Q: The target is a bacterial acylphosphatase: MVARHIIFSGTVQGVGFRFTAHRMAARHQLTGYVRNLSDGTVEMLAQGSAGDIEDCIRDIQQSLIGHIREIKTEEAPPNPRYADFRITF

The starting nanobody, numbered sequentially, is: EVQLVESGGGLVKPGGSLRLSCAASGFTVSTTNMAWFRQAPGKEREFVSAIFYSGSTKYADSVKGRFTISRDNAKNSLYLQMNSLRAEDTAVYYCAALVRIIPSSSSEKWRMYWGQGTLVTVSS

Predicted complex (target, then binder):
């Protein structure tokens, strides 16, 4: 199990992004969270297999093609307190 | 050095056909979510079609049944077959790709890249 910290940039707020990310993360059985940041980006912490995380990111791209200008990911330490995937604020 | 170069635009009569090509370099088409967009004079750029890493496709309602997106992995190229063209299809057509640009096993970045566009004019 690995974790990734992910920042989505572009026209990503106000377009159903967090609900899409939640659905895709649940489909891939990931744990973590997604939230809007005050700078207009969307932050996602995703935990699971590296392959499932990558597939989730690509599925988010598929659903929101044209809204994403950039995605940045970094390795993060896994946190077992995330038992599901939630939209947070 | 990601590049997308569109070609195949031109003048065509209503009901006619054109095939647009997008030659990609600096990344692999078969593992990348790619799309066609278009921009008509005085309008904002709009989505036309996409082909995803999985091979699945998506089309705007206005082009369903008339346009077909495809890719050729050997030529590292994206295509748009446009049939039954109408005056409202007149636009500059852009190839776009959400490309992975940091080759680190622990860190990745994707960025949207655009081609220069190719003009399609549908006129009597």
């Amino acid at each position: 199990m690995v974790a990734r910290h992910i920042i989505f940039s572009g026209t990503v707020q106000g377009v159903g992004f967090r609900f899409t990310a939640h659905r895709m993360a649940a489909r891939h059985q990931l744990t973590g969270y997604v939230r809007n940041l005050s700078d207009g980006t969307v932050e996602m912490l995703a935990q699971g297999s590296a392959g499932d995380i990558e597939d989730c990111i690509r599925d988010i791209q598929q659903s929101l093609i044209g809204h994403i200008r950039e995605i940045k990911t970094e390795e993060a330490p896994p946190n077992p307190r995330y038992a599901d995937f939630r939209i947070t604020f | 050095e990601v590049q997308l170069v569109e070609s195949g635009g031109g003048l065509v009569k209503p009901g006619g056909s054109l095939r647009l090509s997008c030659a990609a370099s600096g990344f692999t088409v078969s593992t990348t979510n790619m799309a066609w967009f278009r921009q008509a004079p005085g309008k904002e750029r709009e989505f036309v079609s996409a082909i995803f890493y999985s091979g699945s496709t998506k089309y705007a309602d206005s082009v369903k049944g008339r346009f077909t997106i495809s890719r050729d992995n050997a030529k590292n190229s994206l295509y748009l077959q446009m049939n039954s063209l109408r005056a409202e299809d007149t636009a500059v057509y852009y190839c776009a790709a959400l490309v992975r640009i940091i080759p680190s096993s622990s860190s990745e970045k994707w960025r949207m890249y655009w081609g220069q566009g190719t003009l399609v004019t549908v006129s009597s």

A: All structures and binding outcomes here are computed predictions rather than measurements.

Q: Binder E108 pairs backbones with target T73, near the like-charged E54; binder W110 rests on target I57 and I71. Which is predicted to bind more tightly, E108N/W110Y or the start?

A: The start. Backbone pairing survives, but Y110 loses target I57 and N108 drops a hydrogen bond, perhaps outweighing the relief from repulsion.

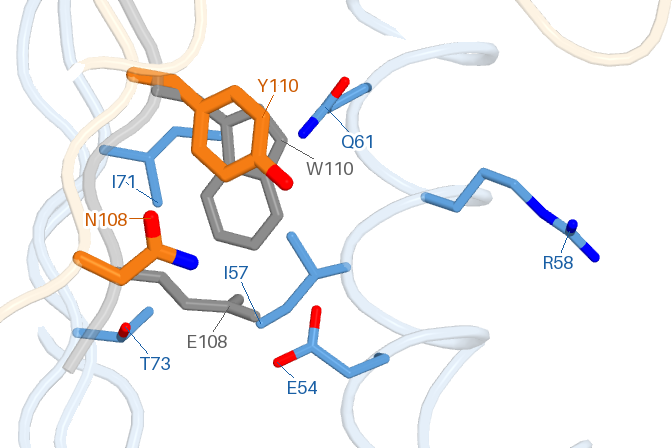
E108N/W110Y near target E54, I57, I71 and T73, with old side chains gray, new ones orange and target residues blue. These views use one predicted model apiece and draw its polar contacts as dashes; a bond that most other predictions lack is treated as absent in the text.

Q: Binder F52 lies against target Q62. Where does F52M/W110G, which also removes that tryptophan, land relative to the start?

A: Far below it in the predictions. No reliable pose emerges; losing both aromatic side chains plausibly removes too much packing.

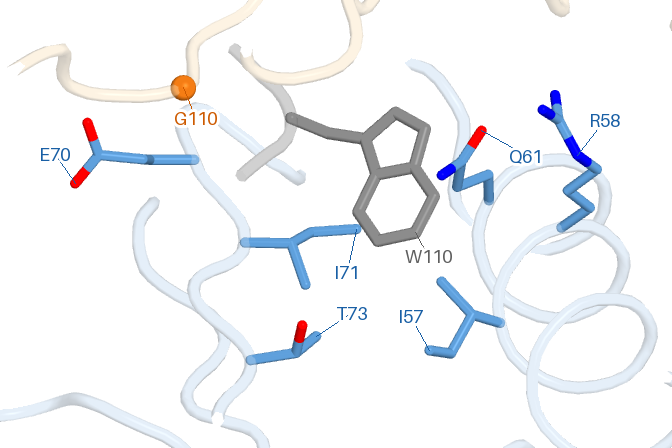
W110G overlaid on the earlier pose, near target I57 and I71.

Q: Binder P103 has no stable contact, while S106 and E108 pair with target E75 and T73. Would P103L/S106T/E108S leave binding unaffected?

A: No, predicted binding rises, making this the running best. L103 stays free, T106 keeps its pairing, and S108 adds a hydrogen bond to target T73. That bond and reduced repulsion may both help.

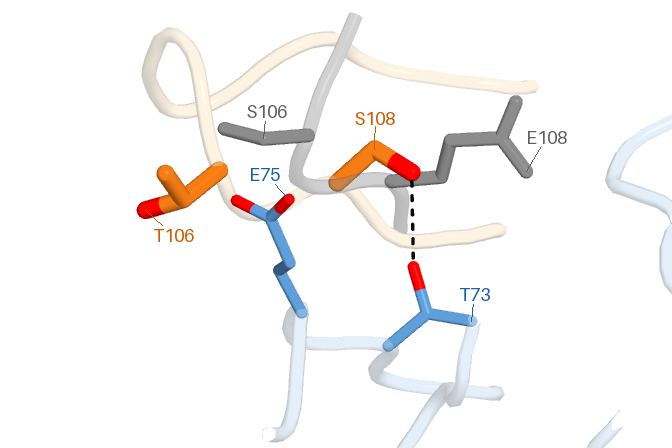
S106T/E108S beside target T73 and E75.

Q: Binder S54 grazes target Q62, and W110 now contacts target E54, I57, Q61 and I71. Which binds more tightly, S54N/W110Y or the running best?

A: The mutant is predicted to, and is carried forward. N54 hydrogen-bonds to target Q62; Y110 keeps the packing, adds target R58 and hydrogen-bonds to E54. Tyrosine lost earlier, so its accompanying changes appear to matter.

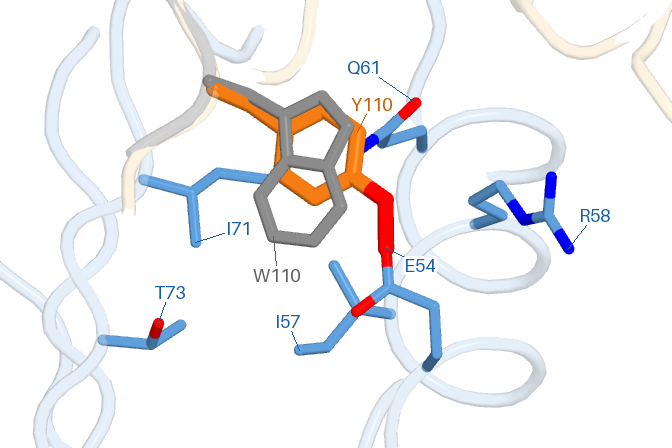
W110Y among target E54, I57, R58, Q61 and I71.

Q: Y110Q/M112Q replaces that tyrosine and a methionine lying along target R69. Where does it land?

A: Far below the running best in predicted binding. Both backbones stay paired, but Q110 packs against only target I71, despite hydrogen-bonding to Q61. The ring's broad surface is probably missed.

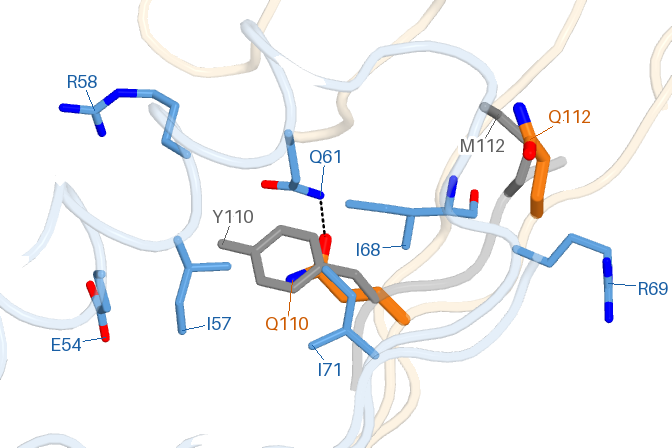
Y110Q/M112Q near target Q61, R69 and I71.

Q: Binder N33 hydrogen-bonds to target R58 and Q61; R100 forms a salt bridge with target E54. Is N33D/R100L neutral?

A: No, predicted binding drops. D33 only skims its partners and L100 has no lasting contact, so the lost polar interactions seemingly go uncompensated.

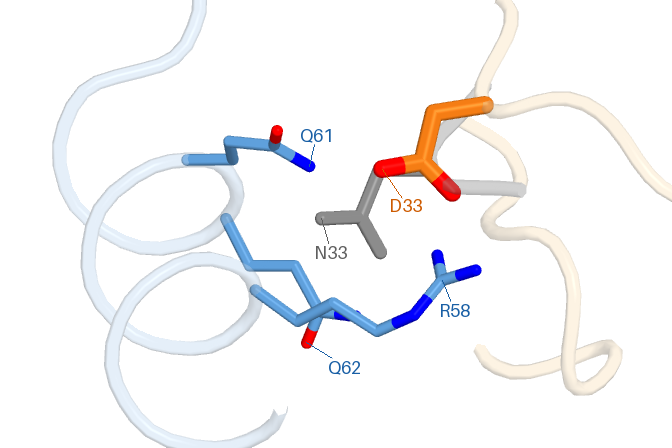
N33D near target R58 and Q61.

Q: Binder T31, S107 and S108 contact target R58, E74 and T73, respectively. Which is predicted to hold tighter, T31Q/S107G/S108K or the running best?

A: The running best. K108 gains a salt bridge to target E54, but Q31 disengages and G107 makes little contact. Glycine may also loosen the loop.

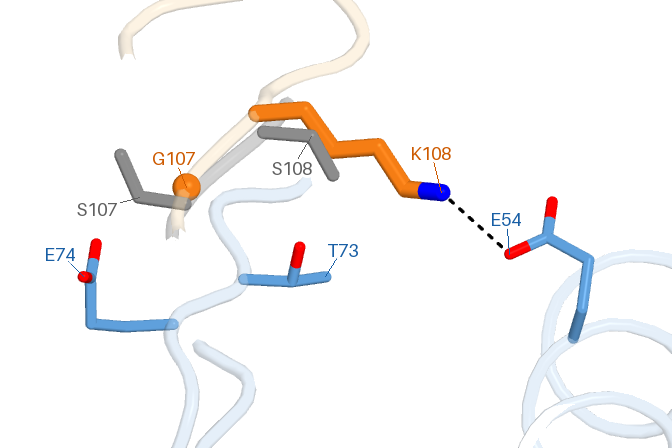
S107G/S108K near target E54, T73 and E74.

Q: Where does R100T/S107I fall, changing the binder residues against target E54 and E74?

A: Far below the running best, as modelled. I107 packs against target K72 and E74, but T100 loses the salt bridge, and binder T31 and N33 lose bonds to target R58. These losses may add up.

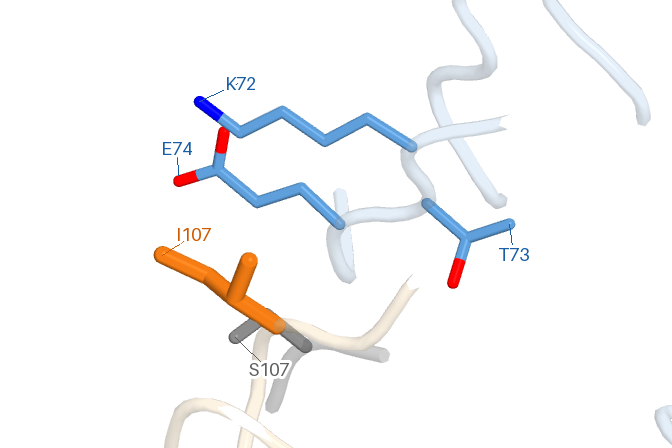
S107I beside target K72 and E74.

Q: N33L/K109H changes the hydrogen-bonding asparagine and a lysine salt-bridged to target E70. Is binding unaffected?

A: No, it is predicted to fall. L33 nestles against target Q61 and I65, while H109 keeps target K72 but loses the bridge, probably because histidine is mostly uncharged.

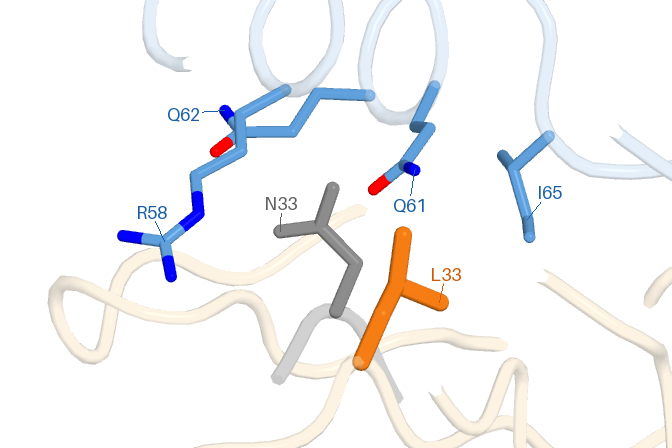
N33L near target Q61 and I65.

Q: Binder S107 touches target E74, and Y110 spans the target's helix and strand. Does S107R/Y110V or the running best bind more tightly?

A: The predictions favor the running best. R107 still touches target E74, but V110 retains only target I71, apparently too short to reach the helix.

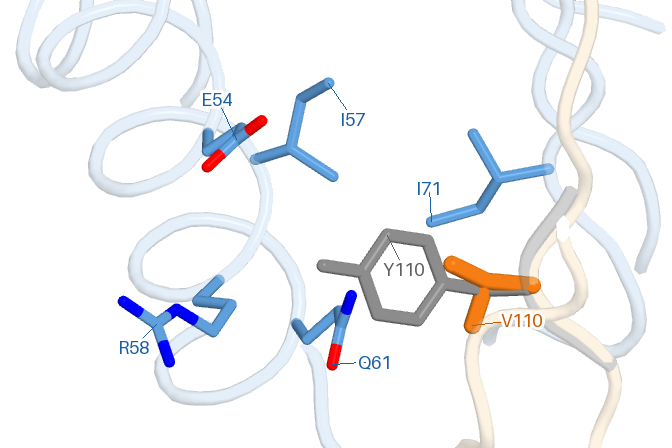
Y110V near target E54, Q61 and I71.

Q: Binder N54 hydrogen-bonds to target Q62, and R111 salt-bridges to target E70. Where does N54R/R111K rank?

A: Below the running best in predicted binding. R54 finds a salt bridge with target D55, but both original interactions vanish. Positive charge alone seems insufficient at 111.

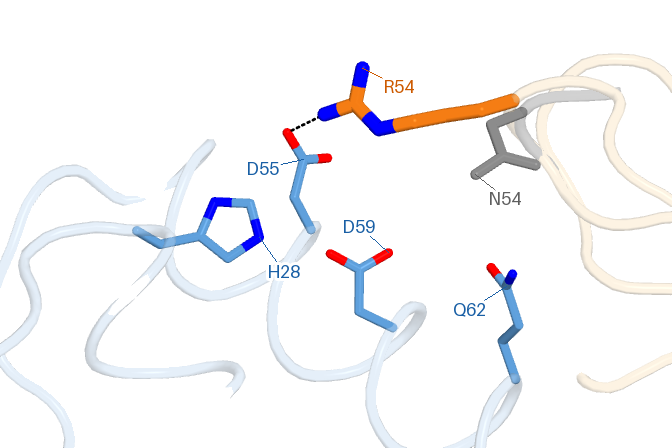
N54R near target D55 and Q62.

Q: Binder N33 bonds to the target helix, A50 has no consistent partner, and R111 engages target E70. Would N33W/A50Y/R111E leave binding unchanged?

A: No, predicted binding falls sharply, with no dependable pose. Two bulky rings might crowd the helix, and E111 might repel target E70.

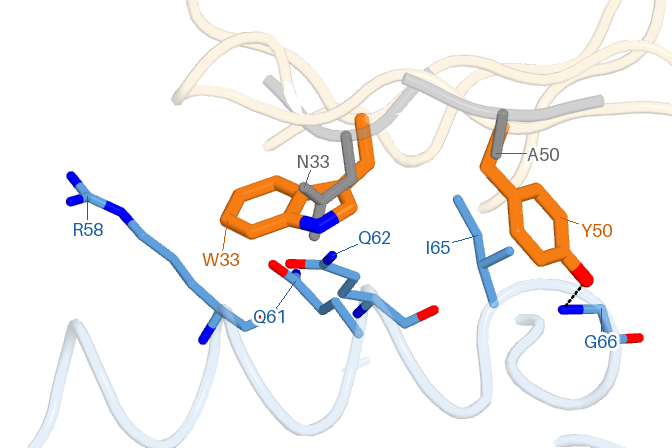
N33W/A50Y near target Q61, Q62 and I65.

Q: Binder S56, R100 and S108 engage target Q62, E54 and T73, respectively. Which binds more tightly, S56T/R100K/S108V or the running best?

A: Neither; they are predicted to be equivalent, and the running best stays. T56 keeps the hydrogen bond, K100 the salt bridge and V108 the backbone pairing, which likely explains the tie.

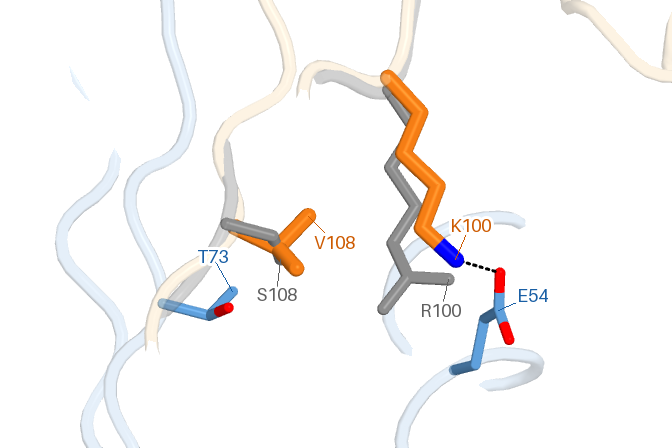
R100K/S108V beside target E54 and T73.

Q: Binder Y53 contacts target R58 and D59, while N54 and R111 hold target Q62 and E70. Where does Y53W/N54L/R111W land?

A: Far below the running best, by prediction. W53 still contacts the helix, but L54 disengages and W111 merely leans on target E70. Losing two polar interactions is a plausible cause.

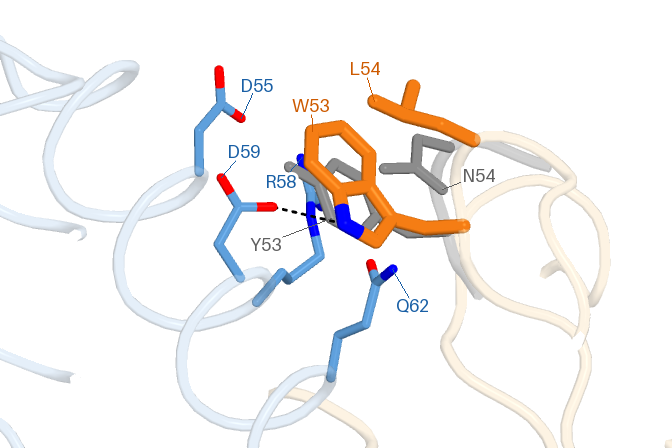
Y53W/N54L near target D55, R58, D59 and Q62.

Q: N33A/Y53W pairs that same tyrosine substitution with trimming the asparagine bonded to target R58 and Q61. Is it neutral?

A: No, predicted binding rises, and this becomes the running best. A33 makes little contact, W53 covers target R58, Q61 and Q62, and binder A50 and F52 reach target I65. Alanine may make room for closer packing, though neither substitution is tested alone.

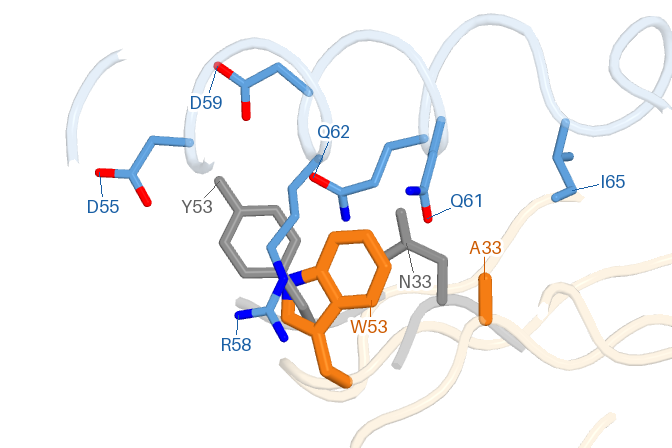
N33A/Y53W near target R58, Q61, Q62 and I65.

Q: Binder F52 touches target Q62 and I65; K109 and M112 engage target E70 and R69. Which is predicted to bind better, F52D/K109Y/M112Y or the running best?

A: The running best, by far. Y112 gains a hydrogen bond to target Q61, but Y109 loses the salt bridge and D52 the packing. Aspartate probably suits the nonpolar target I65 poorly.

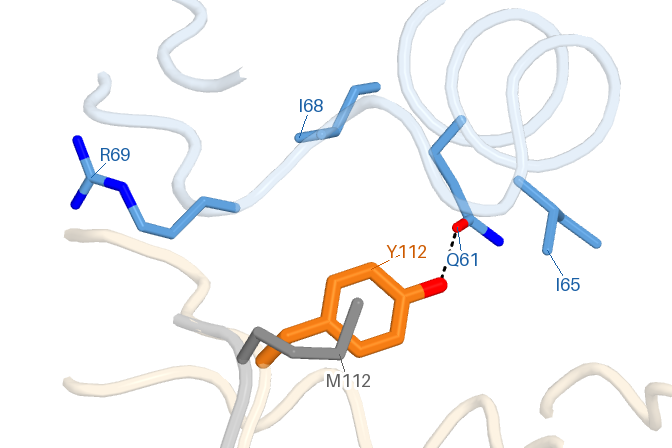
M112Y near target Q61, I68 and R69.

Q: Binder R100 and Y110 both bond to target E54, with R100 also near target R4. Where does R100Q/Y110W land?

A: On par in the predictions, so the running best stays. Both bonds disappear, but W110 keeps packing against target Q61 and I71. Those bonds seem dispensable here, perhaps offset by less repulsion from target R4.

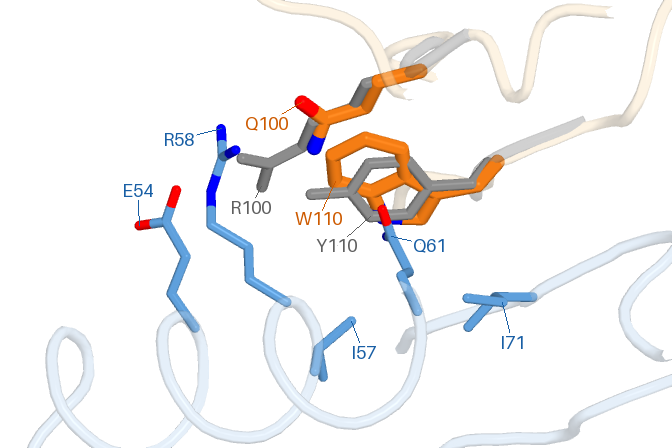
R100Q/Y110W near target E54, Q61 and I71.

Q: Binder F52 covers target Q62 and I65, and S107 now hydrogen-bonds to the target T73 backbone. Does F52L/S107R leave binding intact?

A: No, predicted binding drops steeply. L52 loses target I65, neighboring W53 loses target Q62, and R107 trades its hydrogen bond for contact with target E74. Leucine may fill this space less well than a ring.

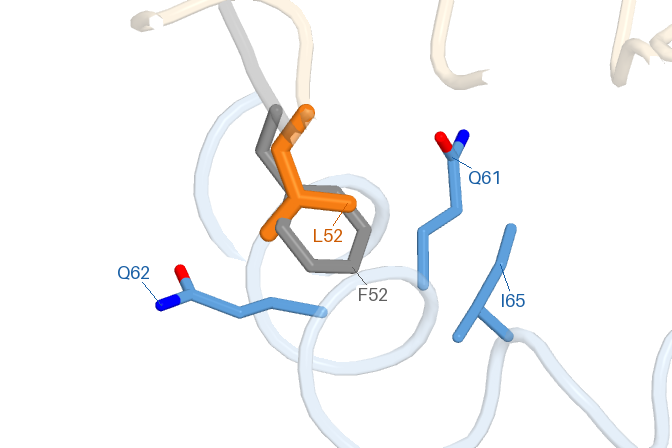
F52L beside target Q62 and I65.

Q: Binder L98 sits against target Q61, I65 and I68, and Y110 against target E54, Q61 and I71. Does L98I/Y110L or the running best hold tighter?

A: The running best, by a wide predicted margin. I98 only brushes the helix, and L110 keeps just target I71. Shape seems to matter beyond hydrophobicity.

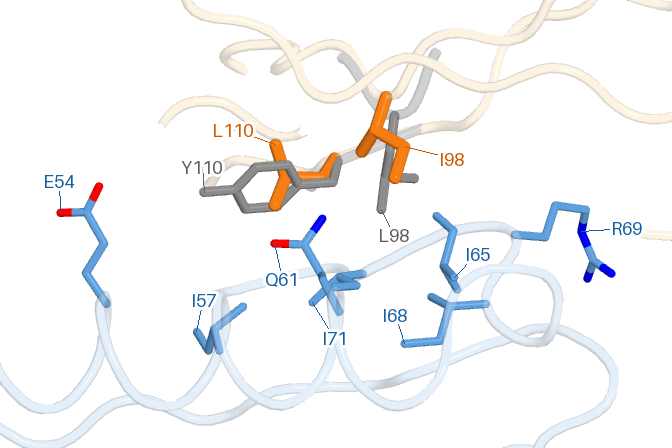
L98I/Y110L near target Q61, I65, I68 and I71.

Q: Which design is best overall?

A: The one carrying N33A/Y53W/S54N/P103L/S106T/E108S/W110Y, predicted to bind far better than the start: EVQLVESGGGLVKPGGSLRLSCAASGFTVSTTAMAWFRQAPGKEREFVSAIFWNGSTKYADSVKGRFTISRDNAKNSLYLQMNSLRAEDTAVYYCAALVRIILSSTSSKYRMYWGQGTLVTVSS

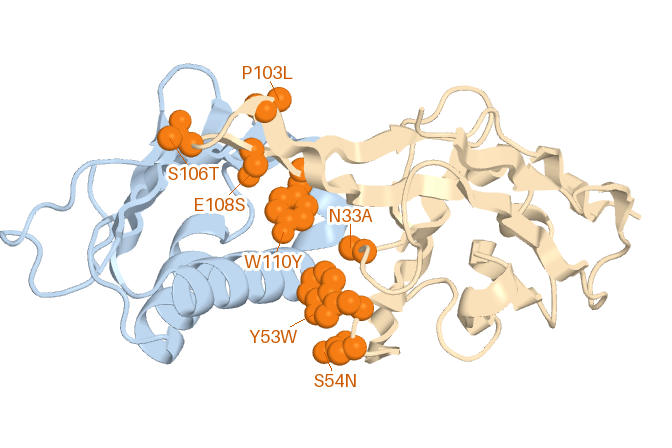
The final complex, with the target pale blue, the binder pale orange and substituted side chains as orange spheres.

Q: What does this target want from a binder?

A: The predictions favor a CDR3 loop that pairs its backbone with the target strand from R69 to E75, through binder positions 106, 108, 110 and 112. Along it, they prefer a small neutral residue at 108, tyrosine or tryptophan at 110, and K109 and R111 facing the acidic target E70.

Against the target helix, they favor nonpolar packing from binder F37, F47, F52 and L98, tryptophan at 53 combined with alanine at 33, and small hydrogen-bonding side chains at 54 and 56 for target Q62. Arginine or lysine at 100 can reach target E54, though that bridge appears optional.

They disfavor mutants that remove the rings at 52 or 110, give up the salt bridges to target E70, or add bulk at 33 and 50. Because substitutions always come in groups, each positional preference remains an inference.